The target was a DUF3467 domain-containing protein from Cytophagales.

Target sequence: MKVIFKPEGGFGFFPGLNKPLELSCDNLPEPEAHHLQELLNDACFFDLPSQSPESSRGADQKHYTIQVEDNGQAHSVAFSDTDANAALQNLVSYLSKKQQESRSGL

Starting antibody Fv, numbered sequentially along each chain: VH: EVQLVQSGAEVKKPGSSVKVSCKASGYTFTSYYIHWVRQAPGQGLEWIGEINPPTGSTKYNQKFKDRATLTVDKSTSTAYMELSSLRSEDTAVYYCARLDTYELIWALDVWGQGTLVTVSS VL: DIQMTQSPSSVSASVGDRVTITCKASQSIRNYLAWYQQKPGKSPKLLIYKANTLQSGVPSRFSDSGSGTDFTLTISSLQPEDFATYFCQQSYYRPYTFGGGTKVEIK

This is the structural model for those sequences.
Amino acid sequence: MKVIFKPEGGFGFFPGLNKPLELSCDNLPEPEAHHLQELLNDACFFDLPSQSPESSRGADQKHYTIQVEDNGQAHSVAFSDTDANAALQNLVSYLSKKQQESRSGL
Amino acid sequence: EVQLVQSGAEVKKPGSSVKVSCKASGYTFTSYYIHWVRQAPGQGLEWIGEINPPTGSTKYNQKFKDRATLTVDKSTSTAYMELSSLRSEDTAVYYCARLDTYELIWALDVWGQGTLVTVSS
Amino acid sequence: DIQMTQSPSSVSASVGDRVTITCKASQSIRNYLAWYQQKPGKSPKLLIYKANTLQSGVPSRFSDSGSGTDFTLTISSLQPEDFATYFCQQSYYRPYTFGGGTKVEIK
Repeated sequence: MKVIFKPEGGFGFFPGLNKPLELSCDNLPEPEAHHLQELLNDACFFDLPSQSPESSRGADQKHYTIQVEDNGQAHSVAFSDTDANAALQNLVSYLSKKQQESRSGL
Repeated sequence: EVQLVQSGAEVKKPGSSVKVSCKASGYTFTSYYIHWVRQAPGQGLEWIGEINPPTGSTKYNQKFKDRATLTVDKSTSTAYMELSSLRSEDTAVYYCARLDTYELIWALDVWGQGTLVTVSS
Repeated sequence: DIQMTQSPSSVSASVGDRVTITCKASQSIRNYLAWYQQKPGKSPKLLIYKANTLQSGVPSRFSDSGSGTDFTLTISSLQPEDFATYFCQQSYYRPYTFGGGTKVEIK
């Protein structure tokens, strides 16, 4: 399973600090790979409607694109931070913290 | 204040079952895994398993695979561990503990007070 | 299973002493190591996570060094409240496993 996370926009957007995160579960510790799967399941990620990249492009709103490839199935969801439910917010929070960890790690 | 409060001590006969409760308070119950760990008298710590409250997903130490059952009740913010076919070797203090995945700690940051389960004939 | 080998099993020390405790993993766990303190009759308390990060409220005399397979907990100046048993734990691969413990006793 591969996840691509692309945060964009909002106040304080800095392109160098918001480069896309790419995670492969094969490169994660086993409990962390399981946790990512649990976050996707709780959000019902593969049942969420896809959105056009042009939708919800308010100048002041932070936007997220999450792309997941799993066992030949691929799904991409784009949404604003104001549209995210609690489960989707938890997924974004995890991915944001992983992105911060990768920037400070090496 | 973040707390995990466990049910009281139990005395059981071999071959019976025990169900230990763990009530969480002071945090969002569905945001953290609950783990179960036991400690036999004068011994080290042994991981039994974990449960993810929002999904109910469980993982077990293979040693306990057919005897341990972890469940949650989200409405009461309570986790349960049931251990069946009890033996004298199961005499231990049983702890619930919270795993913090939110701050990427990946460690048991809050522990219950422990529940002594004594198995004697 | 990843075996966690902790040494020594016990140490006698005086207040003010520097105490070191080692923990070895049977395979790499990167930095997915935690240290716990347990006093008699009490539940374990998290001291250090991710191999080198102190939990909030833990005194700075506690530190860890290491990564991969070899880790060392150091208490730089032992205090009366530090007499306890210490456990390492890996969270890299299930089942999560603990070291056998190190009892720190007053000399």

All structures and outcomes described here were predicted, and none rests on measurement.

The first variant carried light Tyr92Val in CDR-L3, where the tyrosine lay against target Pro29 and shared a backbone hydrogen bond with target Glu30. It scored level with the starting design, which remained the running best. Valine still met Pro29, although the backbone bond and the contact of light Tyr93 with Glu30 disappeared, while light Tyr32 settled against target Glu32. A smaller nonpolar side chain apparently sufficed beside the proline.

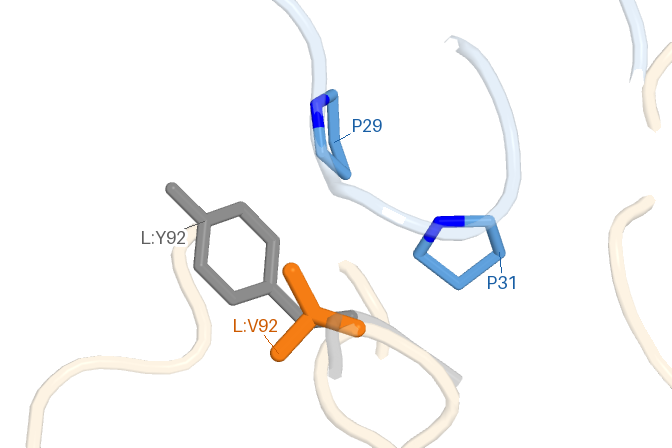
Light Tyr92Val near target Pro29 and Pro31, with the old side chain in gray, the new one in orange and target residues in blue. Dashes in these pictures mark polar contacts in a single prediction; the discussion ignores those that don't recur across predictions.

Light Tyr93Ser replaced the adjacent ring, which rested on target Glu30. The calculation favored this variant, and it became the running best. Serine only grazed target Pro31, and Glu30 lost its hydrogen bonds to the backbone of light Tyr92 and Arg94, along with its close fit against that arginine. These contacts did not explain the improvement.

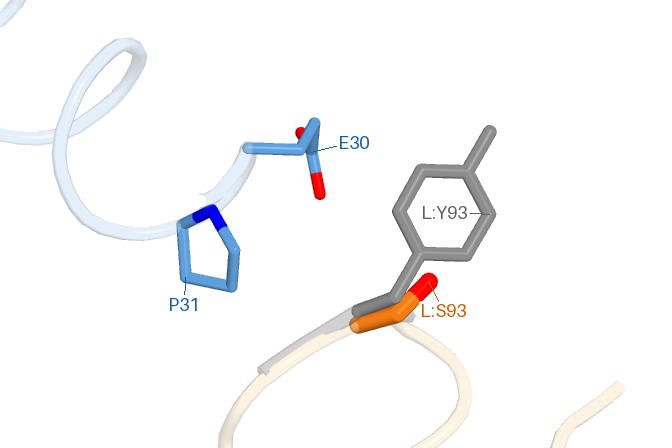
Light Tyr93Ser beside target Glu30 and Pro31.

Light Arg94Trp exchanged a CDR-L3 arginine that formed a salt bridge with target Glu30 and touched target Pro31. The substitution was expected to enhance affinity and was carried forward. Tryptophan spread across target Glu30, Pro31 and His34. Hydrogen bonds appeared from heavy Ser57 to His34, from light Ser93 to Glu30 and from the heavy Tyr102 backbone to target Lys97, while heavy Lys59 left His34. Broad coverage by the indole ring probably outweighed the lost ion pair.

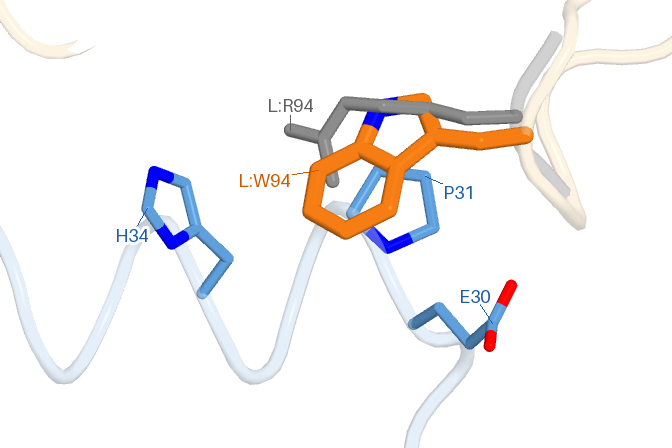
Light Arg94Trp with target Glu30, Pro31 and His34.

Light Tyr32Lys + Tyr92Ile altered two tyrosines bordering target Pro29, of which the first, in CDR-L1, also hydrogen-bonded to target Glu32. No clear change in affinity was predicted, and the pair was not retained. Both new residues still reached Pro29, and the lysine formed a salt bridge with Glu32. The isoleucine backbone bonded to target Glu30 as light Ser93 lost its bond there, suggesting an even exchange of polar interactions.

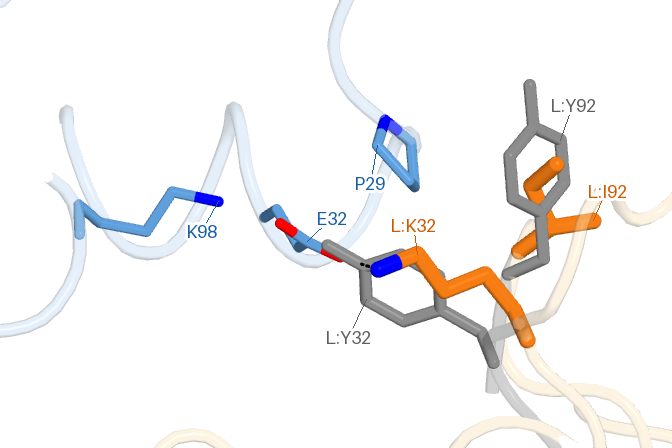
Light Tyr32Lys + Tyr92Ile with target Pro29, Glu32 and Lys98.

In light Ser93Lys, the serine hydrogen-bonded to target Glu30 gave way to a long, positively charged side chain. The calculation showed no preference, so serine stayed. Lysine lay along Glu30 without forming a salt bridge. The serine bond therefore seemed dispensable, and placing an opposite charge near the glutamate brought no evident benefit.

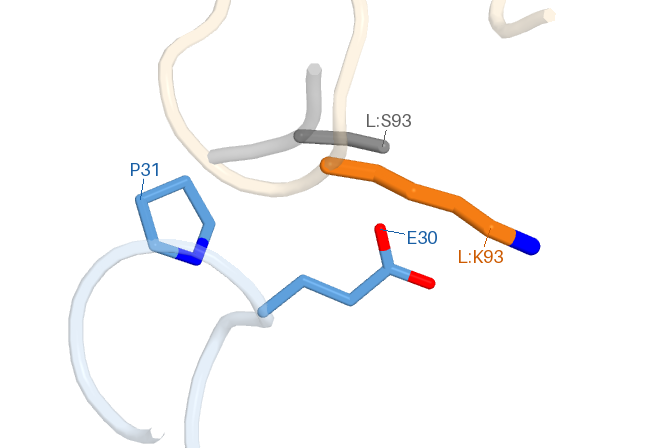
Light Ser93Lys next to target Glu30 and Pro31.

Heavy Tyr102Ser shortened a CDR-H3 residue whose backbone hydrogen-bonded to target Lys97. This variant scored about the same as the running best and was set aside. Serine made only marginal contact with Lys97, which implied that neither the ring nor the backbone bond contributed much.

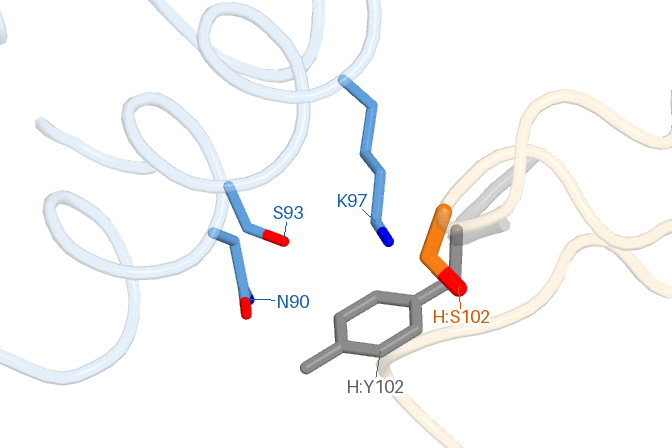
Heavy Tyr102Ser with target Asn90, Ser93 and Lys97.

Heavy Tyr102Leu placed a branched hydrophobic residue at the same site, again starting from the tyrosine with its backbone bond to target Lys97. Predicted affinity was essentially unchanged, and tyrosine was kept. Like serine, leucine merely brushed Lys97, so there appeared to be no nonpolar pocket within its reach.

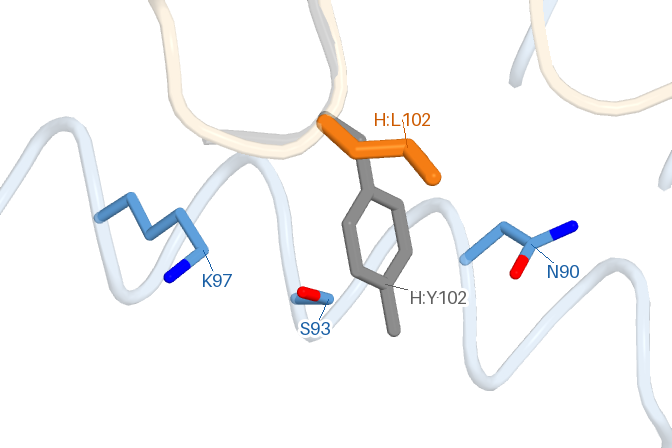
Heavy Tyr102Leu near target Asn90, Ser93 and Lys97.

Heavy Leu104Asp + Trp106Tyr changed two hydrophobic residues of CDR-H3. The leucine sat among target Tyr94, Lys97, Lys98 and Glu101, and the tryptophan covered target Pro31, Glu32 and His35. The variant scored far below the running best and was dropped. Aspartate gained a salt bridge with Lys98 and a backbone hydrogen bond to Glu101, but its negative charge lay close to both Glu32 and Glu101. Tyrosine reached only Glu32, and the heavy Tyr102 backbone bond to Lys97 was lost. Charge repulsion and reduced nonpolar coverage were both plausible causes, though the effects of the two substitutions could not be separated.

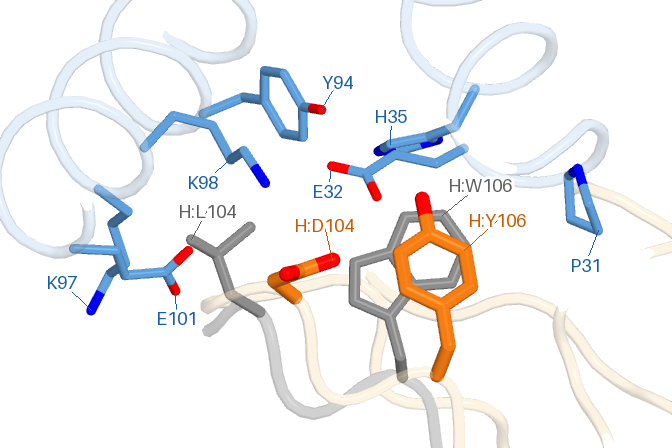
Heavy Leu104Asp + Trp106Tyr among target Pro31, Glu32, His35, Tyr94, Lys97, Lys98 and Glu101.

Also in CDR-H3, heavy Tyr102Gln + Leu108Phe replaced the tyrosine bonded through its backbone to target Lys97 and a leucine with no persistent target contact. The calculation neither favored nor disfavored the pair, leaving the running best in place. Glutamine scarcely reached Lys97, and phenylalanine made no lasting contact either. Both positions seemed tolerant because their side chains engaged the target so little.

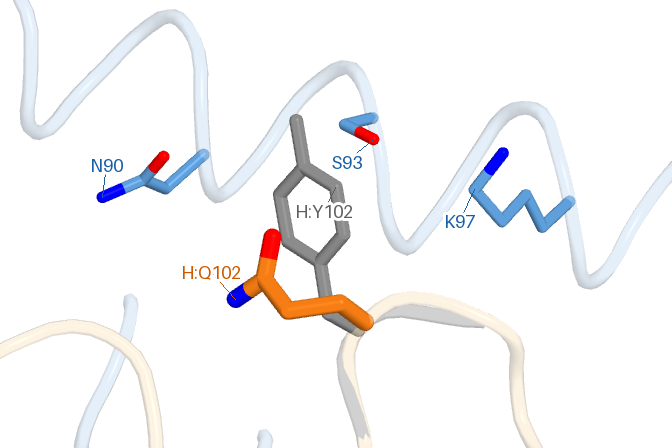
Heavy Tyr102Gln alongside target Asn90, Ser93 and Lys97.

Heavy Trp106His + light Arg30His substituted the tryptophan spanning target Pro31, Glu32 and His35, together with a CDR-L1 arginine hydrogen-bonded to the backbone of target Asn27. The combination was expected to reduce affinity and was not adopted. Heavy His106 touched and hydrogen-bonded to Glu32 alone, while light His30 had no stable partner on the target. Heavy Ser57, heavy Tyr102 and light Tyr32 also lost hydrogen bonds across the interface. The smaller ring at heavy position 106 may have left too much of the helix uncovered, but this variant did not isolate it.

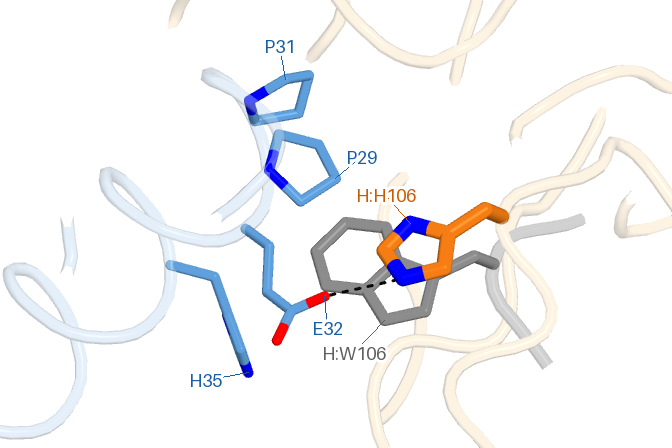
Heavy Trp106His with target Pro29, Pro31, Glu32 and His35.

Heavy Tyr33Glu + Asn52Phe involved a CDR-H1 tyrosine that leaned on and hydrogen-bonded to target His35, and a CDR-H2 asparagine hydrogen-bonded to target Glu38. This variant scored above the running best and took its place. Glutamate preserved both kinds of contact with His35, while phenylalanine lay across target His35, Glu38 and Leu39.

Elsewhere, heavy Ser31 and Tyr102 engaged target Asn90, and heavy Ser57 replaced heavy Thr55 in resting against Glu38. The hydrogen bonds from heavy Tyr102 to target Lys97 and from light Ser93 to target Glu30 disappeared. Wider nonpolar contact along the helix was a likely source of the gain, although the credit belonged to the pair.

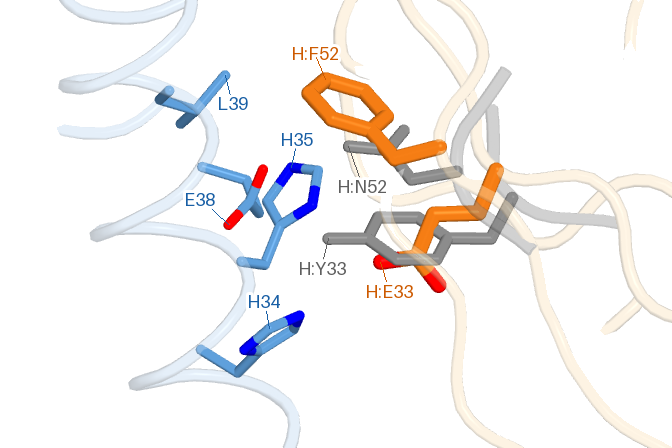
Heavy Tyr33Glu + Asn52Phe beside target His34, His35, Glu38 and Leu39.

Light Trp94Leu put an aliphatic side chain in place of the ring covering target Glu30, Pro31 and His34. It was disfavored by the calculation, and tryptophan was retained. Leucine kept Glu30 and Pro31 and added a backbone hydrogen bond to Glu30, but fell short of His34. Heavy Ser57 moved its hydrogen bond from His34 to target Glu38, and heavy Tyr102 shifted from target Asn90 and Ser93 back to Lys97. Together with the arginine comparison, this suggested that a broad ring extending to His34 suited the position.

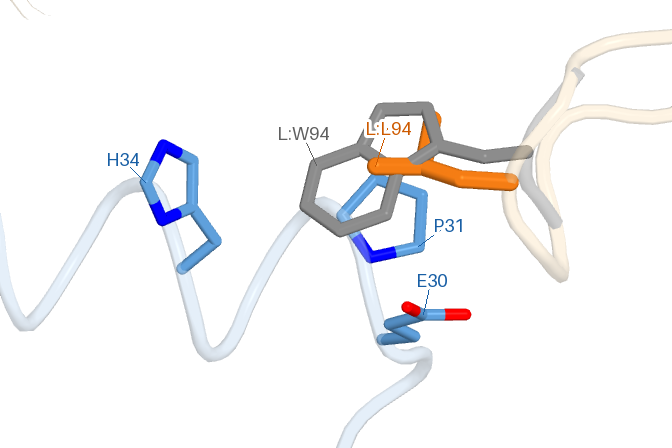
Light Trp94Leu near target Glu30, Pro31 and His34.

Heavy Phe52Leu + light Tyr32Leu removed two aromatic rings. The phenylalanine contacted target His35, Glu38 and Leu39, and the tyrosine adjoined target Pro29 and hydrogen-bonded to target Glu32. Scoring below the running best, the variant was discarded. Heavy Leu52 met target His34 and Glu38 but neither His35 nor Leu39, and light Leu32 kept only Pro29. Heavy Glu33 also parted from His35 and heavy Ser31 from target Asn90, although heavy Tyr102 regained its backbone bond to target Lys97. Poorer coverage of His35, the missing polar partner for Glu32, or both could have accounted for the decline.

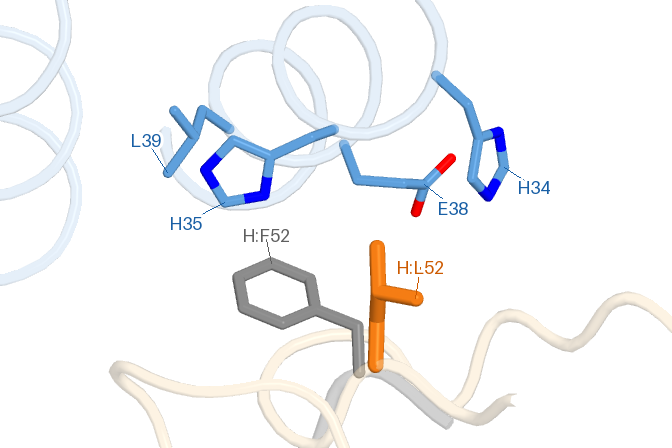
Heavy Phe52Leu with target His34, His35, Glu38 and Leu39.

Heavy Thr101Ala trimmed a CDR-H3 threonine that both touched and hydrogen-bonded to target His35. Affinity was expected to stay about the same, and the substitution was not kept. Alanine remained against His35 without the bond. The hydroxyl thus appeared unnecessary, perhaps because heavy Glu33 also offered the histidine a polar partner.

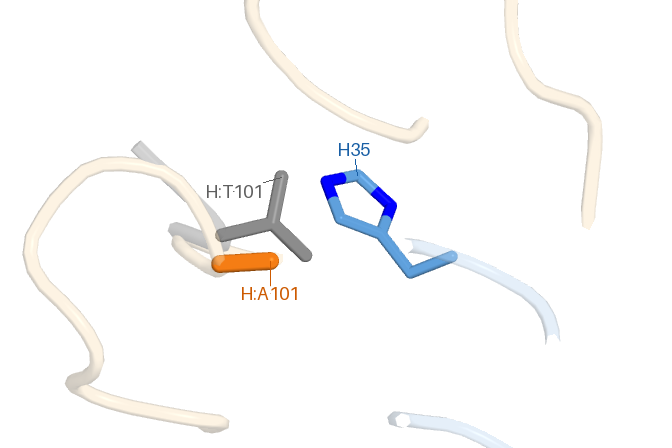
Heavy Thr101Ala next to target His35.

Light Arg30Gln removed the charge from a residue that lay against target Pro29 and hydrogen-bonded to the target Asn27 backbone. The variant scored on a par with the running best, which was unchanged. Glutamine held no consistent contact with the target, so the arginine's interactions with this loop probably added little, as is common where water competes for hydrogen bonds.

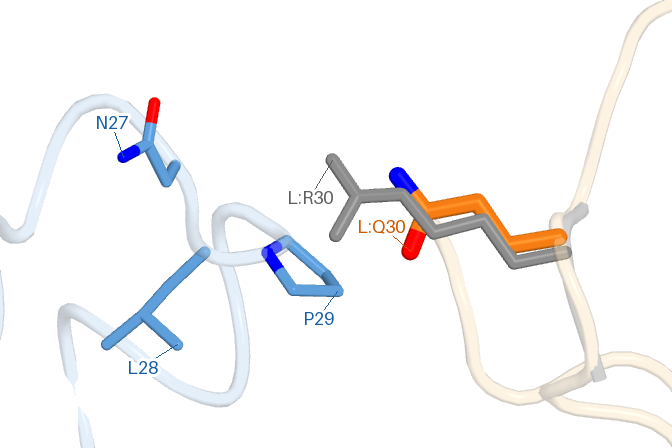
Light Arg30Gln beside target Asn27, Leu28 and Pro29.

Heavy Leu104Phe enlarged the hydrophobic residue nestled against target Tyr94, Lys97 and Lys98. The calculation rated the two designs alike, and leucine stayed. Phenylalanine maintained those contacts and extended to target Glu32 and Glu101. The patch formed by the tyrosine ring and the hydrocarbon portions of the lysines seemed to accept either nonpolar residue, with no reward for extra bulk.

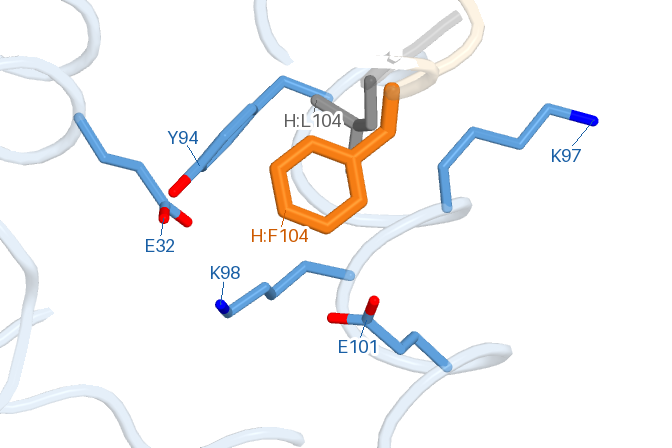
Heavy Leu104Phe among target Glu32, Tyr94, Lys97, Lys98 and Glu101.

Heavy Ser31Arg replaced a CDR-H1 serine hydrogen-bonded to target Asn90. It had no appreciable effect on predicted affinity and was not carried forward. Arginine only skimmed target Gln89 and Asn90, and heavy Glu33 no longer fitted closely against target His35. The serine's hydrogen bond was presumably a minor contributor.

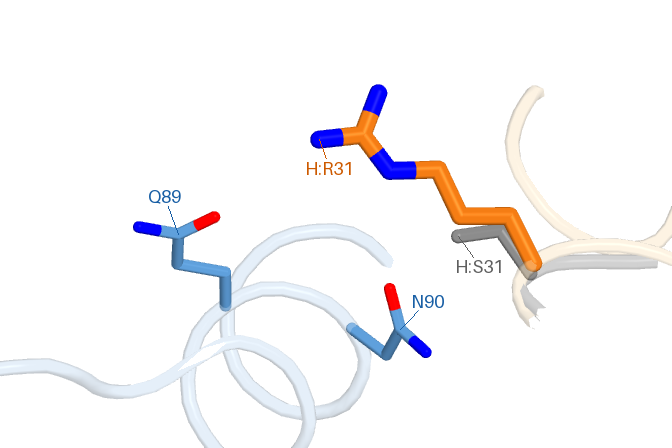
Heavy Ser31Arg near target Gln89 and Asn90.

The best design overall combined heavy Tyr33Glu + Asn52Phe with light Tyr93Ser + Arg94Trp. It scored far above the starting design, and its interface was predicted with confidence.

Final sequence: VH: EVQLVQSGAEVKKPGSSVKVSCKASGYTFTSYEIHWVRQAPGQGLEWIGEIFPPTGSTKYNQKFKDRATLTVDKSTSTAYMELSSLRSEDTAVYYCARLDTYELIWALDVWGQGTLVTVSS VL: DIQMTQSPSSVSASVGDRVTITCKASQSIRNYLAWYQQKPGKSPKLLIYKANTLQSGVPSRFSDSGSGTDFTLTISSLQPEDFATYFCQQSYSWPYTFGGGTKVEIK

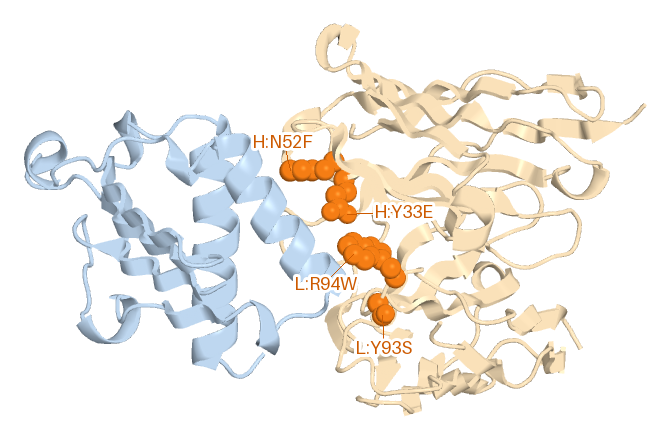
The final complex, with the target in pale blue, the binder in pale orange and side chains that differ from the start as orange spheres.

Taken together, the predictions favored broad aromatic coverage of the target helix from Glu30 to Leu39. The clearest case was tryptophan at light position 94, which reached target His34 and was preferred to both arginine and leucine. Heavy Phe52, introduced with heavy Glu33 as a hydrogen-bonding partner for target His35, extended that coverage to Leu39. The calculations also supported keeping heavy Trp106 over target Glu32 and His35, and a polar partner for Glu32 at light position 32, although this evidence came only from paired substitutions. Against target Tyr94, Lys97 and Lys98, heavy position 104 suited a hydrophobic residue, either leucine or phenylalanine. At light position 93, serine was preferred to tyrosine, and lysine did about as well as serine.

Heavy positions 31, 101, 102 and 108 and light positions 30 and 92 tolerated the replacements tried, and individual hydrogen bonds were often expendable. The predictions argued against variants that shrank the aromatic side chains at light 94, heavy 52 or heavy 106, most strongly when a smaller ring at heavy 106 was combined with a negative charge at heavy 104, close to target Glu32 and Glu101.